Researcher: The target is a ribosomal protein eL8/eL30/eS12/Gadd45 domain-containing protein from Gemmatimonadota.

Target sequence: MIGMDAAQQRKLVGLIGLGVRGRGAIIGVQQVREAARRGKLHLAIAAPDASSNSLEKVLPLLHARGITVVAGPSAVELGSAAGREATAVIGIVDKGLAKGIRALSLGPMPDTRRDGEELG

Starting nanobody, numbered sequentially along the chain: QVQLVESGGGLVQSGDSLRLSCTASGRTYFINVMGWYRQAPGKRRELVADILTDGIANYADSVKGRFTISRDNTKDTVYLQMNSLKPEDTAVYYCNAQNVLRGKSYWGKGTQVTVSS

Modeller: Every structure and binding effect discussed here is a computed prediction, and none is a measurement.

Researcher: What happens with aspartate in place of the binder's Ser105, a CDR3 residue that grazes the target's Arg113 and Glu117?

Modeller: The replacement is predicted to be tolerated, without a gain, so the starting design remains the parent, meaning the best so far. Aspartate only brushes the target's Arg113, probably too loosely for the opposite charges to matter.

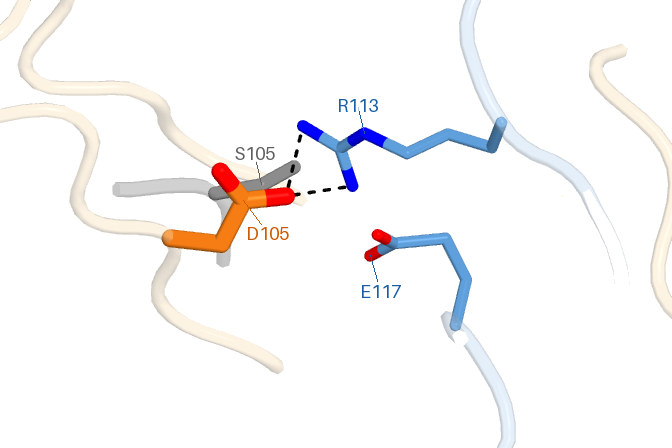
Aspartate in place of binder Ser105 near target Arg113 and Glu117, with the old side chain gray, the new one orange and target residues blue. Each close-up shows one of several predicted models, with close polar atoms joined by dashes; the text counts only contacts that most of the models share.

Researcher: The binder's Val33, in CDR1, has no lasting contact with the target. What about leucine there?

Modeller: Predicted binding is about the same, and the parent stays. The nanobody shifts its position, but leucine finds no stable contact either, so its extra carbon seems to go unused.

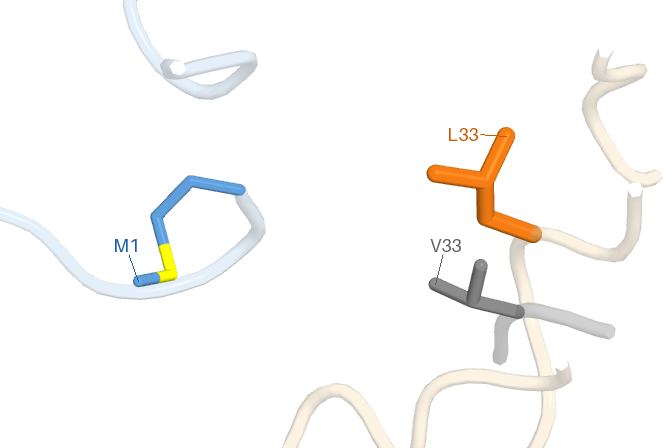
Leucine in place of binder Val33, with target Met1.

Researcher: And aspartate in place of the binder's Leu52, which sits in CDR2 and lightly touches the target's Thr68 and Leu106?

Modeller: That is predicted to weaken binding greatly and is dropped. No reliable binding arrangement emerges, so there are no new contacts to read. A charge beside the target's Leu106 may be costly to shield from water, even where the original contact is light.

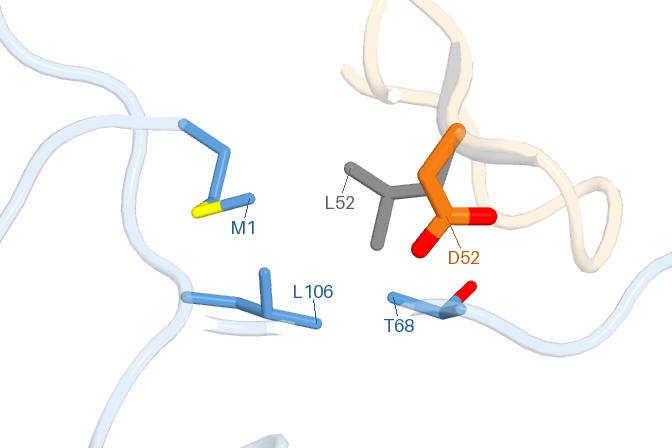
Aspartate in place of binder Leu52, overlaid on the parent's pose, with target Met1, Thr68 and Leu106.

Researcher: In CDR1, the binder's Asn32 hydrogen-bonds to the backbone of the target's Val69, in a strand. How does aspartate do there?

Modeller: Predicted binding is weaker, and Asn32 stays. The variant's placement is uncertain. Asparagine's amide can donate a hydrogen bond to a backbone carbonyl, whereas charged aspartate cannot, which may explain why matching the shape is not enough.

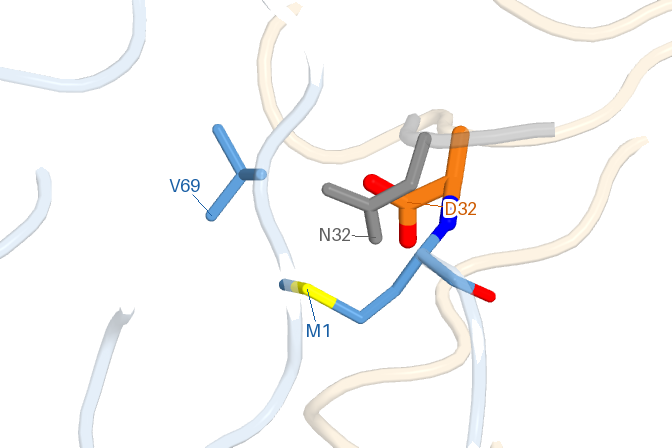
Aspartate in place of binder Asn32, with target Met1 and Val69.

Researcher: The binder's Asp54, in CDR2, lies against the target's Thr68, hydrogen-bonds to it through backbone and side chain, and forms a salt bridge with the target's Arg102. What does histidine in its place do?

Modeller: It is predicted to be severely damaging, so the parent is unchanged. The complex has no dependable pose. Histidine lacks the negative charge, and its ring probably fits poorly where a small carboxylate links those target residues.

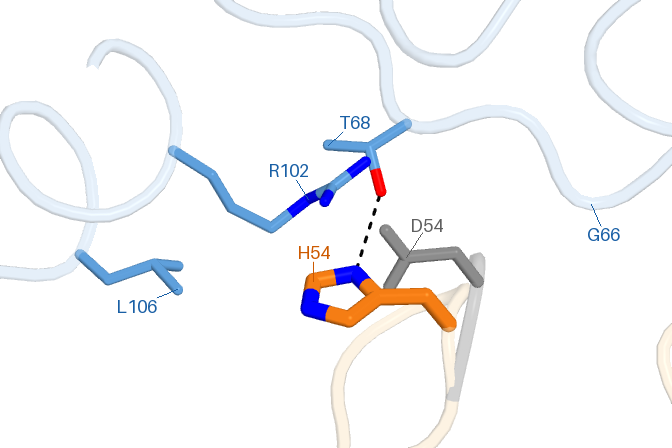
Histidine in place of binder Asp54, with target Gly66, Thr68, Arg102 and Leu106.

Researcher: Take methionine in place of the binder's Gln98 together with glutamine in place of its Leu101, both in CDR3. Gln98 has no persistent target contact, while Leu101 rests on the target's Ala46, Leu55 and Ala71.

Modeller: Predicted binding is much weaker, and neither is kept. The nanobody cannot be placed with confidence. A polar amide on that hydrophobic patch is a plausible cause, but the two replacements cannot be judged separately.

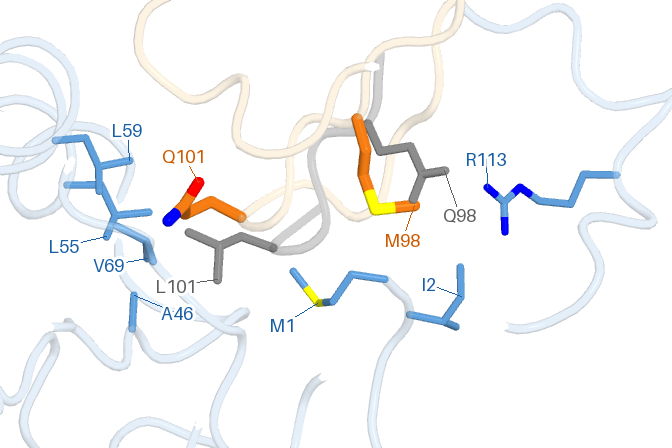
Methionine in place of binder Gln98 and glutamine in place of binder Leu101, overlaid on the parent's pose, with target residues including Ala46, Leu55, Leu59 and Val69.

Researcher: What about glutamate in place of the binder's Tyr29? This CDR1 tyrosine lies along a target helix, over Glu56, Leu59, Pro60 and His63, and hydrogen-bonds to Glu56.

Modeller: Glutamate is predicted to weaken binding and is set aside. No trustworthy pose results. The likely problems are the loss of a broad ring covering the helix and a new negative charge near the target's Glu56.

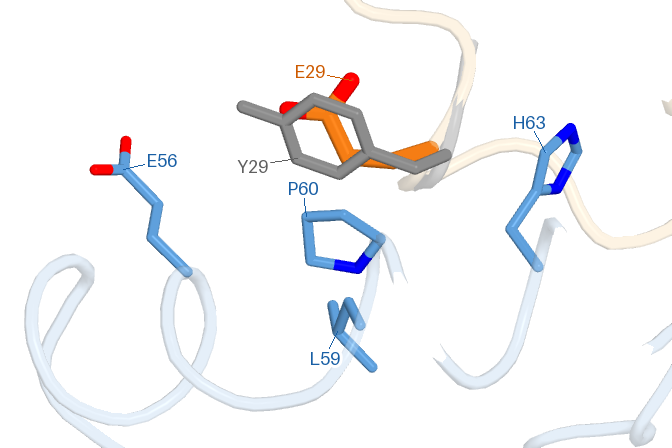
Glutamate in place of binder Tyr29, with target Glu56, Leu59, Pro60 and His63.

Researcher: Return to the binder's Asp54, with its bonds to the target's Thr68 and Arg102. How does asparagine fare?

Modeller: This is predicted to be damaging, though less so than histidine, and Asp54 stays. The pose moves, asparagine merely skims the target's Gly66, Thr68 and Arg102, and the binder's Ile56 loses its packing against that arginine. Since asparagine is nearly the same size as aspartate, the carboxylate itself appears to hold this region together.

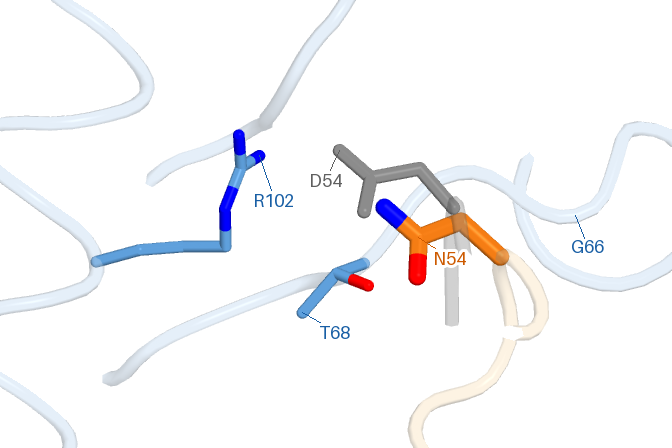
Asparagine in place of binder Asp54, with target Gly66, Thr68 and Arg102.

Researcher: The binder has its own Arg102, in CDR3, hydrogen-bonded to the backbone of the target's Pro48 and Ala50. What follows from glutamate in its place?

Modeller: The charge reversal is predicted to be tolerated, with no advantage, so the parent stands. Glutamate holds no regular contact. As the pose shifts, the binder's Phe30 leaves the target's Leu55, while the binder's Leu52 settles against the target's Arg102. Either the lost hydrogen bonds contribute little or the new packing offsets them.

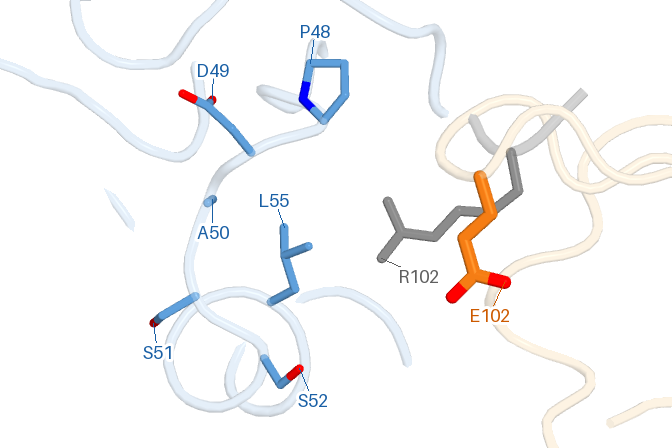
Glutamate in place of binder Arg102, with the target's Pro48 to Ser52 and Leu55.

Researcher: What about isoleucine in place of the binder's Val33, which makes no sustained contact with the target?

Modeller: Isoleucine is predicted to strengthen binding, and this design becomes the parent. It just reaches the target's Leu106 and Met109, and the binder's Leu52 now packs against the target's Arg102. Leucine brought no gain here, so shape probably matters: isoleucine adds a carbon while keeping valine's branch next to the backbone.

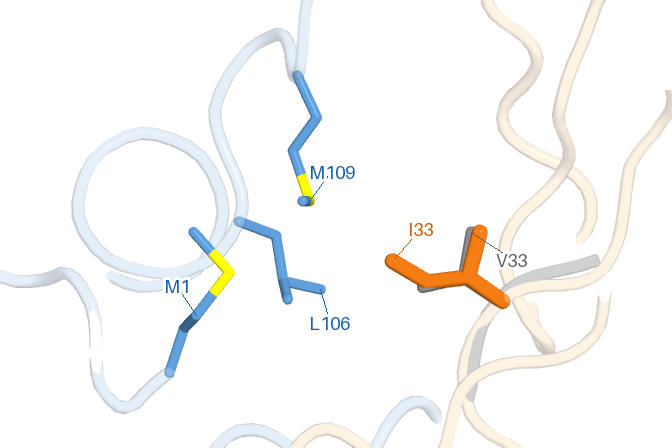
Isoleucine in place of binder Val33, with target Met1, Leu106 and Met109.

Researcher: In this parent, the binder's Phe30 in CDR1 sits against Leu55 and Leu59 of the target helix. What does tyrosine do there?

Modeller: Predicted binding is stronger, so Tyr30 is carried forward alongside Ile33. The ring still packs against the target's Leu59, though no longer clearly against Leu55, and no new hydrogen bond appears. The contacts do not explain the gain.

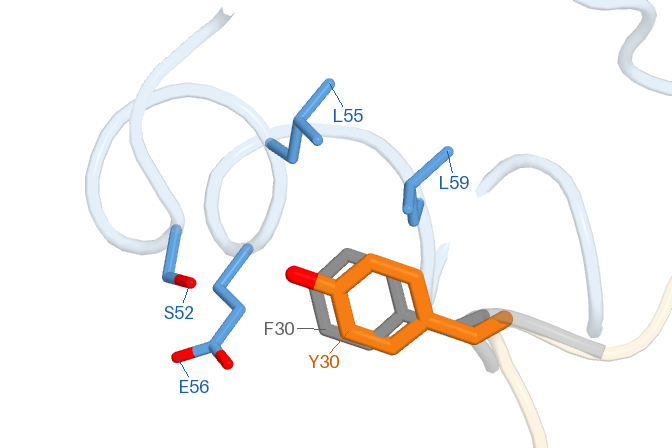
Tyrosine in place of binder Phe30, with target Ser52, Leu55, Glu56 and Leu59.

Researcher: And histidine in place of the binder's Thr28, a CDR1 residue in glancing contact with the target's His63?

Modeller: It is predicted to weaken binding sharply and is discarded. The contact remains marginal, but the pose changes and the binder's framework Asn73 comes against the target's His63. Those contacts hardly account for so large a loss. Threonine may help shape the loop that presents the neighbouring binder residues.

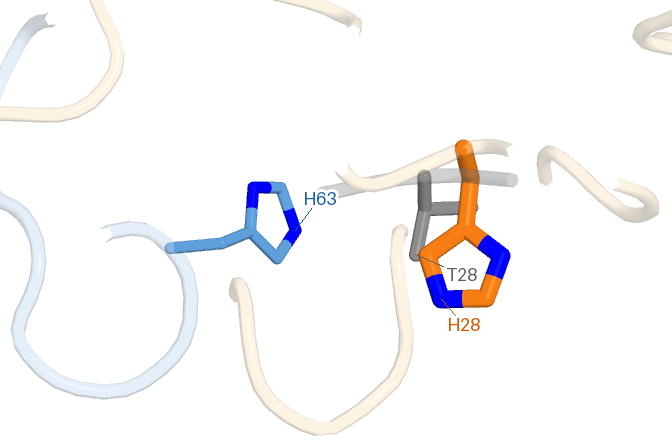
Histidine in place of binder Thr28, with target His63.

Researcher: Consider arginine in place of the binder's Tyr29 plus asparagine in place of its Leu52. The tyrosine covers the target helix from Glu56 to His63, and the leucine now rests on the target's Arg102 and Leu106.

Modeller: Together they are predicted to be highly damaging, and the parent keeps both original residues. No convincing pose is found. Arginine could in principle pair with the target's Glu56, but the variant gives up aromatic packing at one site and aliphatic packing at the other. Either loss could be responsible.

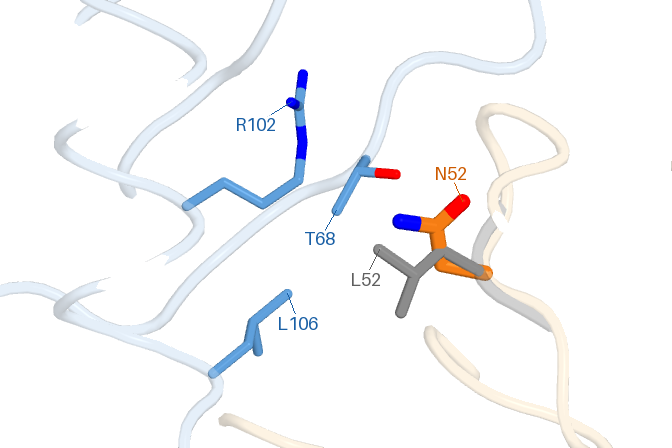
Asparagine in place of binder Leu52, overlaid on the parent's pose, with target Thr68, Arg102 and Leu106.

Researcher: The binder's Leu101 currently packs against the target's Ala46 and Ala71, both in strands. How about phenylalanine in its place?

Modeller: This is predicted to be advantageous, and Phe101 joins the parent. The ring keeps those contacts and extends to the target's Ala47, Pro48 and Leu55. The pose adjusts, bringing the binder's Val100 onto the target's Val69. Meanwhile the binder's Arg102 loses its backbone hydrogen bonds, and its framework Arg44 approaches the like-charged target Arg113. Fuller coverage of the hydrophobic patch, where small alanines leave room for a ring, seems to outweigh those costs.

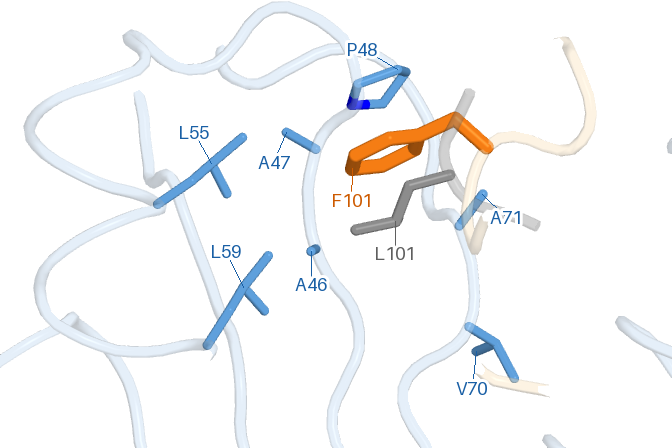
Phenylalanine in place of binder Leu101, with target Ala46, Ala47, Pro48, Leu55 and Ala71.

Researcher: Next door, the binder's Val100 lies along the target's Val69, Val70 and Ala71. What does phenylalanine do at this position?

Modeller: Predicted binding is essentially unchanged, so Val100 stays. The ring keeps the target's Val69 and Val70 but trades Ala71 for Leu59. With the accompanying shift, the binder's Arg44 leaves the target's Arg113 and Glu118. The added bulk appears to move the packing around without improving it.

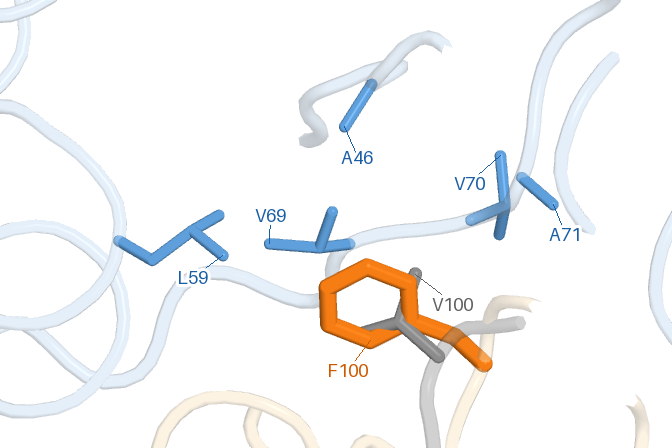
Phenylalanine in place of binder Val100, with target Leu59, Val69, Val70 and Ala71.

Researcher: What about a round with valine in place of the binder's Ile31 and glutamine in place of its Tyr59? Ile31, in CDR1, brushes the target's His63, and Tyr59, in CDR2, has no consistent target contact.

Modeller: The pair is predicted to strengthen binding, and both are kept. Valine still only grazes the target's His63, and glutamine forms no lasting contact. The binder's Arg44 loses its packing against the target's Glu118 and moves away from Arg113, possibly easing repulsion. That separation also occurred in the previous round without a net gain, so the cause is unclear, and neither replacement can take the credit alone.

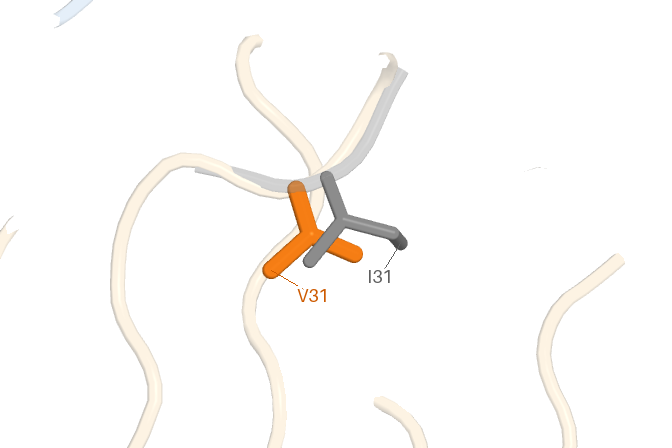
Valine in place of binder Ile31, with no target residue near enough to be drawn.

Researcher: Which design comes out best overall?

Modeller: The one carrying Tyr30, Val31, Ile33, Gln59 and Phe101. Its predicted binding is far stronger than the starting design's, and its interface is modelled with confidence.

Its sequence is: QVQLVESGGGLVQSGDSLRLSCTASGRTYYVNIMGWYRQAPGKRRELVADILTDGIANQADSVKGRFTISRDNTKDTVYLQMNSLKPEDTAVYYCNAQNVFRGKSYWGKGTQVTVSS

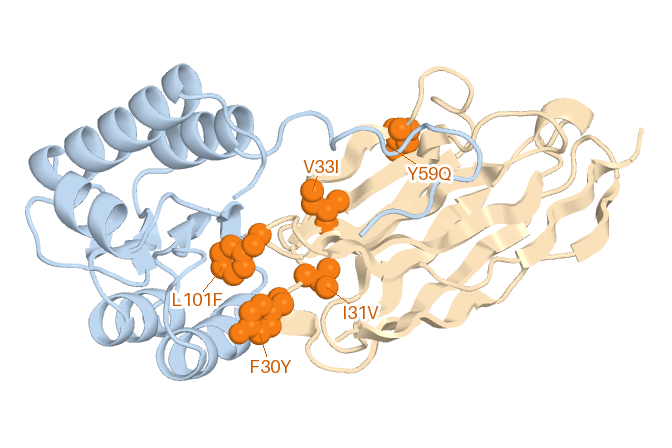
The whole final complex, with the target pale blue, the binder pale orange and side chains that differ from the start as orange spheres.

Researcher: So what does this target want from a binder?

Modeller: The predictions favor aromatic cover for its helix and the adjoining hydrophobic patch. The binder's Tyr29 spans the target's Glu56, Leu59, Pro60 and His63, with the binder's Arg27 forming a salt bridge to that glutamate. In the final model, the binder's Tyr30 meets the target's Leu55 and Leu59, and its Phe101 covers the patch around the target's Ala46, Pro48 and Ala71. At binder position 100, valine is enough.

Along the target's Thr68 and Val69, they favor precise polar partners: an amide at binder position 32 for the Val69 backbone, and a carboxylate at 54 for Thr68 and the target's Arg102. Near that arginine and the target's Leu106, aliphatic side chains are preferred, with leucine at binder position 52 and isoleucine at 33.

They argue against a negative charge at binder positions 29, 32 or 52, giving up the one at 54, and histidine at 28. A polar residue at 101 is suspect too, though the evidence comes only from a paired replacement. Binder positions 102 and 105 are more forgiving, each accepting an acidic side chain with little predicted effect.